Engineer: The site on this exosome protein from a Candidatus Bathyarchaeota archaeon is mostly beta strands, with aromatic side chains lying among charged and polar ones. How does a nanobody cover the greasy parts while satisfying the polar groups beside them?

The target is: MKSRIAYVNLSFFAHATEDQEKVLAAARNLFPSGYADKVTFSRSKLNGEYNNPIIFFKAQVREPEIIRSLLLNISSNLPLTDKENLTRHLNLHLDGGNLYLRFDKQEAYRGRFKICMADPIRIHIRFKTSDPKEIRETCREIGLLYEEGIR

The starting nanobody is: DVQLVESGGGLVQPGGSLRLSCAASGFTSSNYIMGWFRQAPGKEREFIGAIFWSDGRAFYAVSEKGRFTISRDNSKNTLYLQMNSLRPEDTAVYYCAANKNPDSFILEFDYWGQGTLVTVSS

Analyst: Every structure and binding verdict here comes from computation, not experiment. Numbering runs sequentially along each chain, without an antibody scheme. Initially, the binder's CDR2 and adjoining framework meet target F13 and K45 through E49, while CDR3 lies across the strands.

Engineer: Take N31D, F52A, K100R and N101D. Binder N31 grazes target R102, F52 rests on target F13, K100 has no steady partner, and N101 lies against target Y100. Does this mutant gain or lose predicted affinity?

Analyst: It loses a great deal, and no reliable pose emerges. Removing the ring against target F13 may contribute, but four simultaneous changes obscure the cause.

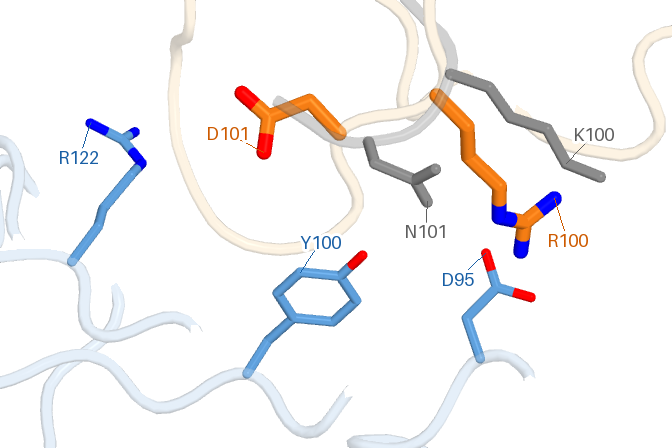
Binder N101D and K100R laid onto the parent's pose, with old side chains gray, new ones orange, and target D95, Y100 and R122 blue. Each close-up shows one of several predicted models, with close polar atoms joined by dashes; the text goes by what most predictions agree on, which may be fewer bonds.

Engineer: Next come N101G and S104D in CDR3. Binder N101 touches target Y100, while S104 hydrogen-bonds to target H124 and, through its backbone, S11. Is the prediction better, worse or a tie?

Analyst: Worse, with no dependable placement. In this loop, glycine and aspartate may fail to replace the old contacts.

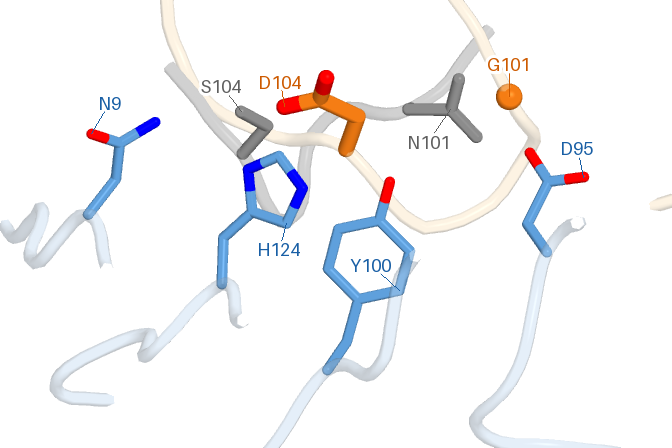
Binder S104D and N101G with target N9, D95, Y100 and H124.

Engineer: Consider A58Y, F59N, N101E and D103E. Binder A58 makes a backbone hydrogen bond to target E49, and F59 touches target L46. N101 and D103 meet target Y100, with D103 also salt-bridging target R102 and R122. Should this help or harm binding?

Analyst: It is predicted to harm it severely, leaving the pose uncertain. Lost aromatic packing and a longer reach for the acid are plausible causes.

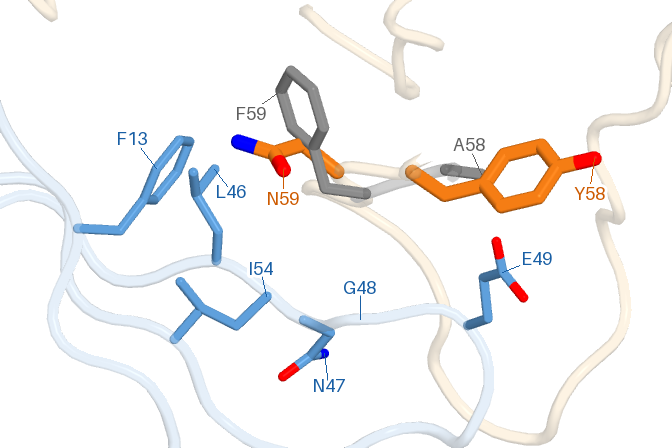
Binder F59N and A58Y on the parent's pose, with target F13, L46, N47, G48, E49 and I54.

Engineer: What about D55G with N101D? Binder D55 has no consistent contact, and N101 leans on target Y100. Does modelled affinity rise or fall?

Analyst: It falls sharply, without a credible pose. An acid at binder 101 may sit poorly near target D95, though glycine could also loosen CDR2.

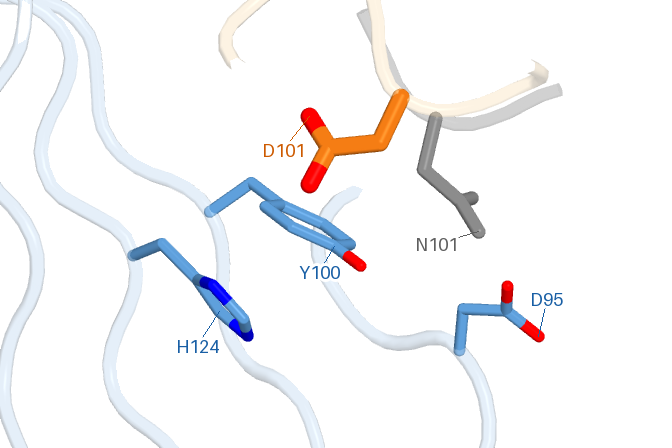
Binder N101D on the parent's pose, with target D95, Y100 and H124.

Engineer: Now N101G, P102R, D103G and S104D. Binder N101 touches target Y100, P102 skims target R122, D103 pairs with both target arginines, and S104 bonds to target S11 and H124. How is it expected to compare: better, worse or tied?

Analyst: Far better, and it becomes the parent. Binder R102 salt-bridges target D95, lies against Y100 and hydrogen-bonds to the L94 backbone. The backbone of binder 101 through 104 bonds to target N9, Y100, R102 and R122, and that of binder I106 to target S11. N101G and S104D fared worse as a pair, so P102R, D103G or both make the difference. The glycines probably let the main chain settle closer.

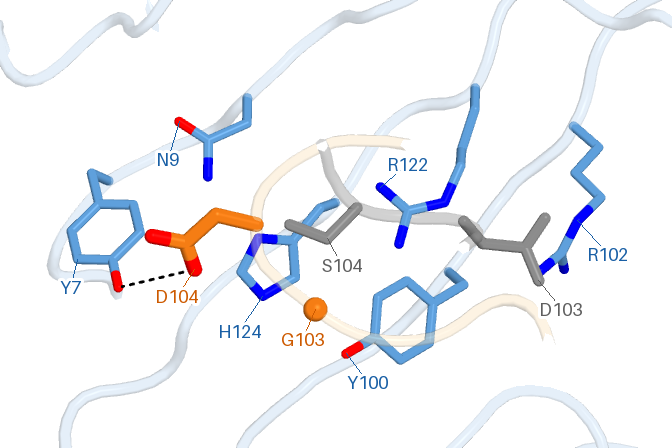
Binder S104D and D103G with target Y7, N9, Y100, R102, R122 and H124.

Engineer: On that parent, take R102Q and L107V. Binder R102 pairs with target D95, and L107 covers target F13 and F56. Do they help or harm predicted binding?

Analyst: They harm it badly, and no trustworthy pose remains. Glutamine cannot form the salt bridge and valine has less reach, so either could be responsible.

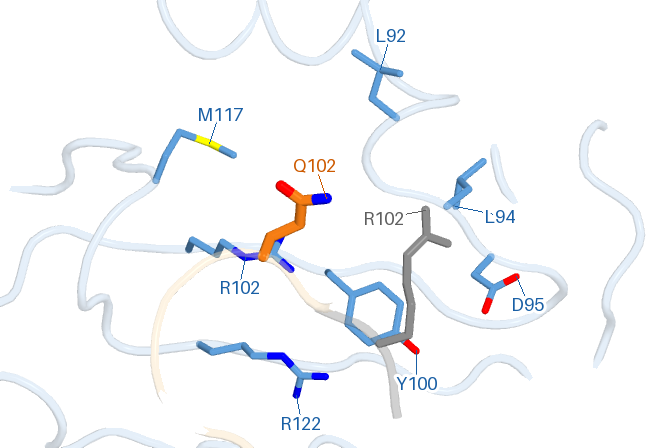
Binder R102Q on the parent's pose, with target residues including L94, D95, Y100 and R122.

Engineer: Try F59I, G103A, D104S and F105L. Binder F59 touches target F13 and L46, the G103 and D104 backbones bond to target N9, Y100 and R122, and F105 spans target N9 through S11, K58 and A59. Is computed affinity gained or lost?

Analyst: Lost. Binder I59 lets go of target L46, the backbone bonds to target Y100 and N9 disappear, and L105 misses target L10 and A59. Several small losses seem to add up.

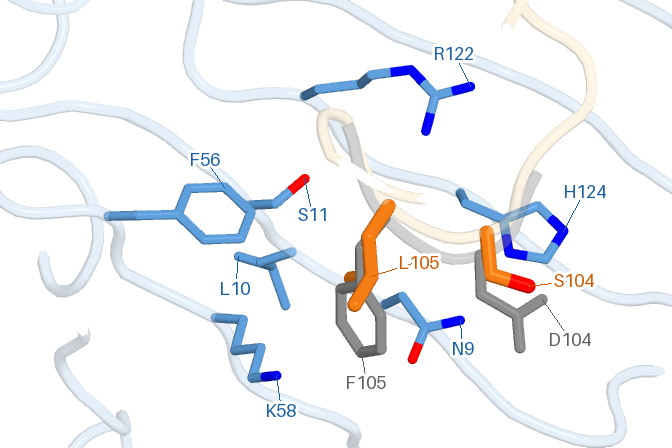
Binder F105L and D104S with target N9, L10, S11, F56, K58, R122 and H124.

Engineer: Then G101H, R102H, G103R and I106K. The binder's glycines make backbone bonds to target Y100, R102 and R122, its arginine pairs with target D95, and I106 touches target S11, F13, F56 and R122. Tag the prediction: better, worse or tie.

Analyst: Far worse, with no settled pose. Bulky replacements may crowd the loop, and lysine would bring charge onto an aromatic patch.

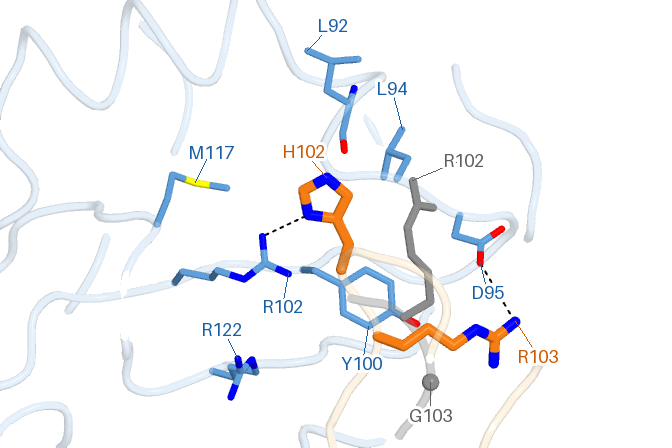
Binder R102H and G103R with target residues including D95, Y100, R102 and R122.

Engineer: Another mutant has G101H, G103D, F105D and I106P. Those glycines supply the same backbone bonds, binder F105 lies across target N9, S11 and K58, and the I106 backbone bonds to target S11. Is that expected to help or harm?

Analyst: Harm, by a wide margin, and the placement is unresolved. Aspartate removes a broad packing surface and proline lacks a backbone NH, both possible costs alongside losing the glycines.

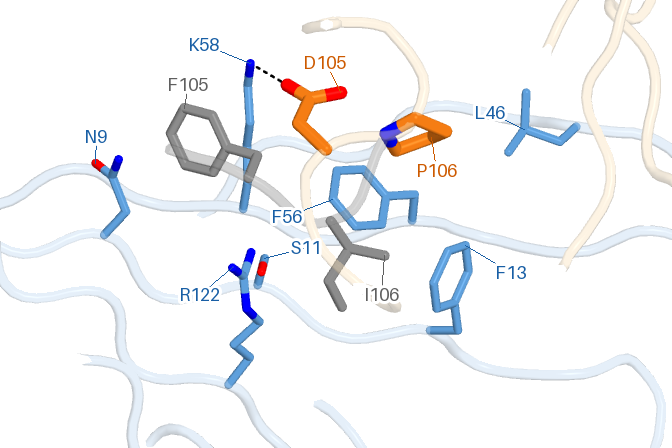
Binder F105D and I106P with target N9, S11, F13, L46, F56, K58 and R122.

Engineer: How about G56I and F105V? Binder G56 brushes target E49, while F105 reaches from target N9 to K58. Does predicted affinity go up or down?

Analyst: Down. Binder I56 still only brushes target E49, and V105 scarcely reaches target K58. The pose shifts, giving binder D55 a salt bridge to target R122 but costing binder R102 its packing against target D95 and Y100. The phenyl ring may help hold CDR3 in register.

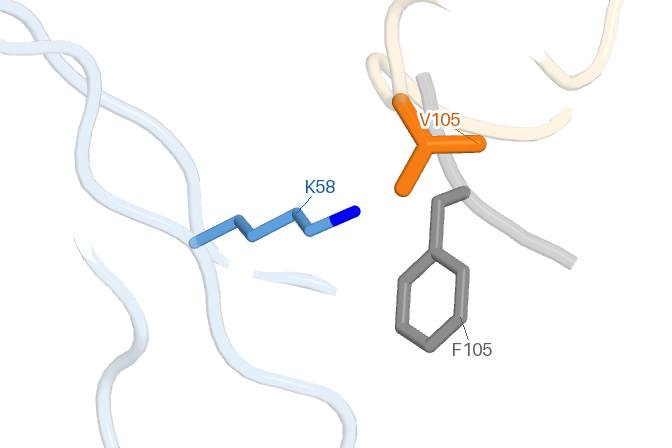
Binder F105V near target K58, with the parent laid onto the new pose.

Engineer: Take N31F with L107V. Binder N31 just grazes target M117, and L107 sits against target F13 and F56. Better, worse or tied in the model?

Analyst: Much worse, with no convincing pose. Both mutants containing L107V suffer, suggesting that leucine's reach matters, although neither isolates it.

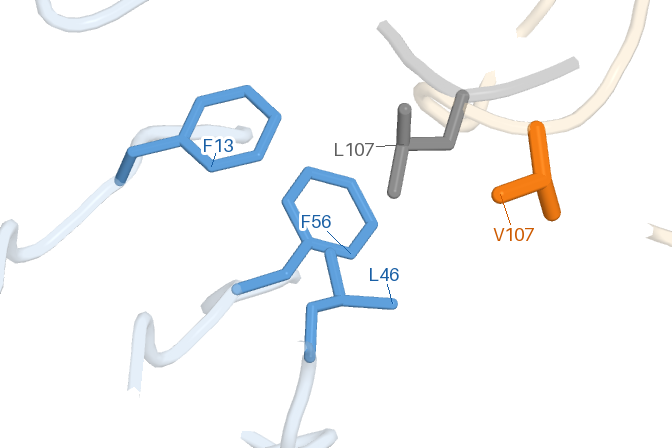
Binder L107V with target F13, L46 and F56.

Engineer: Now F105Q and L107Y. Binder F105 covers target N9 through S11, K58 and A59, and L107 meets target F13 and F56. Plainly, do these help or harm modelled binding?

Analyst: They harm it greatly, and the binder finds no clear seat. Both add polar groups where hydrocarbon packing may be preferred, and tyrosine adds bulk.

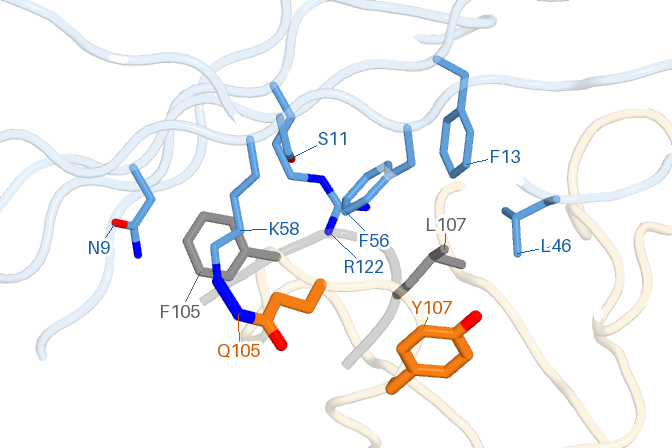
Binder F105Q and L107Y with target residues including N9, S11, F13, F56 and K58.

Engineer: Consider Y32G in CDR1 and K100D in CDR3. Neither old residue touches the target steadily. Does the mutant gain or lose predicted affinity?

Analyst: It gains, and both changes carry into the new parent. Neither new residue has a steady target contact. Elsewhere, binder N31 now rests on target R102, and D104 adds packing against target Y7 and a hydrogen bond to N9. Binder F105 loses target L10, and I106 loses target S11. The effect may come through loop shape or charge, but the contacts don't settle it.

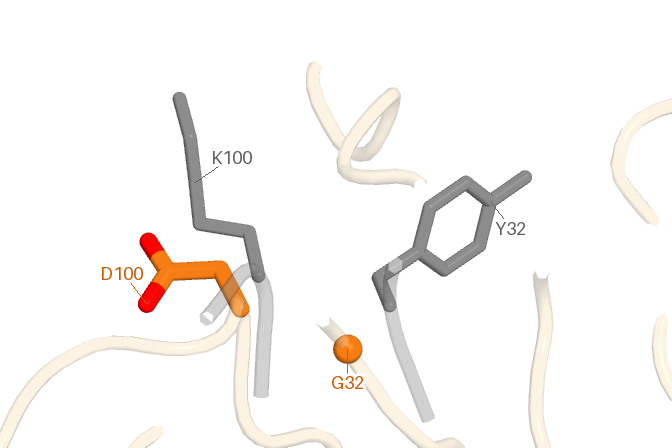
Binder Y32G and K100D, with no target residue close enough to draw.

Engineer: Next are N31D, R102P, G103D and D104R. Binder N31 touches target R102, binder R102 pairs with target D95, G103 bonds to target Y100 and R122, and D104 to target Y7, N9 and R122. Would the prediction read better, worse or tie?

Analyst: Far worse, with no reliable arrangement. Removing the salt bridge and reversing the charge at binder 104 probably disrupts the polar network.

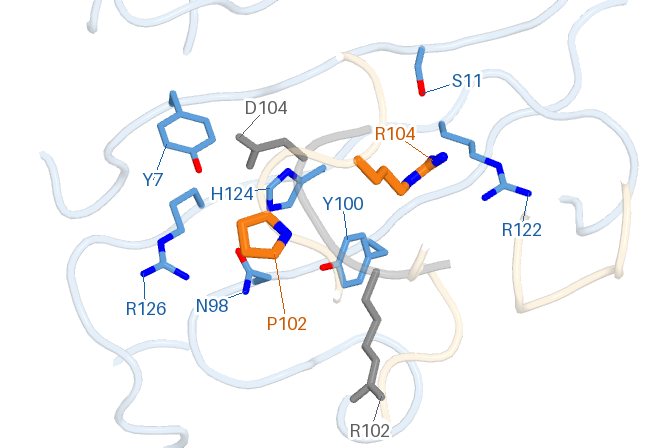
Binder D104R and R102P with target Y7, S11, N98, Y100, R122, H124 and R126.

Engineer: What of F52E, G101K, R102L and G103L? Binder F52 lies on target F13 and H15, while 101 through 103 engage target D95, Y100, R102 and R122. Is computed binding helped or harmed?

Analyst: Harmed substantially. In a shifted pose, binder E52 salt-bridges target R122 and all three new CDR3 residues touch target Y100. However, binder D104 loses target Y7 and its backbone bond to N9. The new contacts apparently cannot repay that displacement.

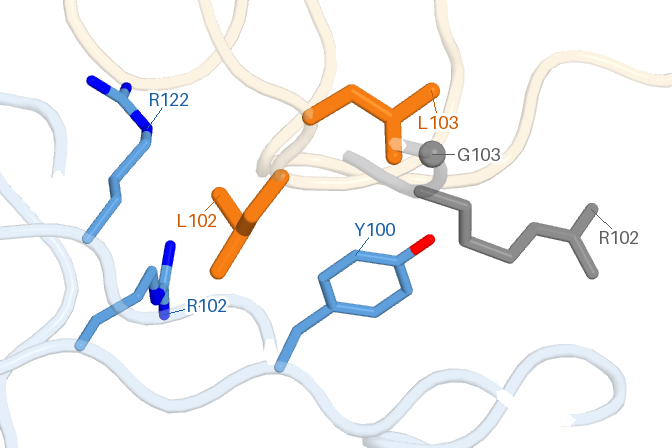
Binder R102L and G103L with target Y100, R102 and R122, the parent laid onto the new pose.

Engineer: Try N31S, F52Y, A58V and L107F. Binder N31 meets target R102, F52 meets target F13 and H15, A58 bonds to target E49, and L107 covers target F13 and F56. Is affinity expected to rise or fall?

Analyst: To fall. Binder F107 adds target L46 and F59 adds target I54, but S31 hardly reaches target R102, Y52 loses target H15, and V58 loses the E49 bond. Those losses may outweigh the extra packing.

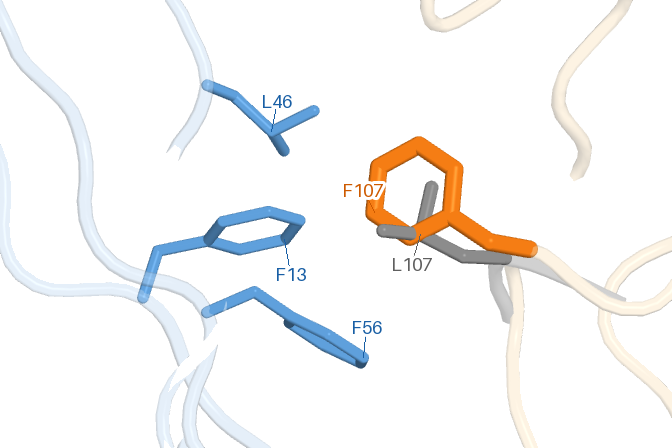
Binder L107F with target F13, L46 and F56.

Engineer: Take G101N, R102P, G103D and D104R. The binder's glycines bond to target Y100, R102 and R122, its arginine pairs with target D95, and D104 bonds to target Y7 and N9. Better, worse or tie, as predicted?

Analyst: Far worse. Three changes restore starting residues, and binder D103 regains salt bridges to target R102 and R122. But P102 cannot pair with target D95, R104 merely rests against target Y100 and H124, and binder L107 loses target F13. Here the arginine pairing seems a poor substitute for the parent's hydrogen-bond network.

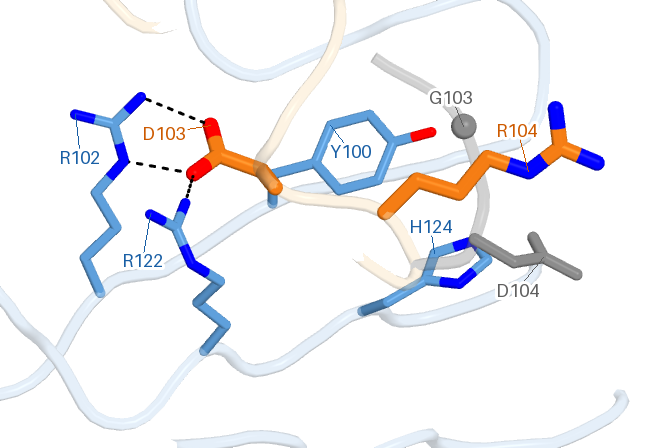
Binder D104R and G103D with target Y100, R102, R122 and H124, the parent laid onto the new pose.

Engineer: Which design comes out best overall?

Analyst: The one carrying Y32G, K100D, N101G, P102R, D103G and S104D. It is predicted to bind far better than the start, with a confidently modelled interface.

Its sequence is: DVQLVESGGGLVQPGGSLRLSCAASGFTSSNGIMGWFRQAPGKEREFIGAIFWSDGRAFYAVSEKGRFTISRDNSKNTLYLQMNSLRPEDTAVYYCAANDGRGDFILEFDYWGQGTLVTVSS

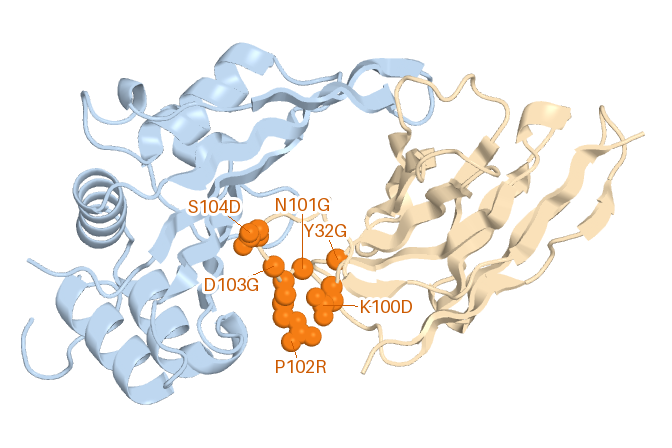
The whole final complex, with the target pale blue, the binder pale orange, and side chains that differ from the start as orange spheres.

Engineer: So what does this target want from a binder?

Analyst: The predictions favor a CDR3 with a close-fitting polar stretch followed by a hydrophobic one. Binder G101 and G103 offer backbone to target Y100, R102 and R122. Between them, an arginine reaches target D95, and binder D104 hydrogen-bonds to target Y7 and N9. Binder F105 then spreads a ring over target N9, S11, K58 and A59, while aliphatic I106 and L107 cover target F13 and F56.

Outside CDR3, the favored design keeps aromatic F52 and F59 around target F13, small A58 beside target E49, the Y60 backbone paired with target N47, and V62 against target K45 and L46. Binder G32 and D100 are favored together, apparently indirectly.

The predictions disfavor mutants that enlarge the two CDR3 glycines, remove the arginine between them, reverse the charge at 104, or make 105 through 107 smaller or more polar. Since every change comes with others, these preferences apply most firmly to the combinations.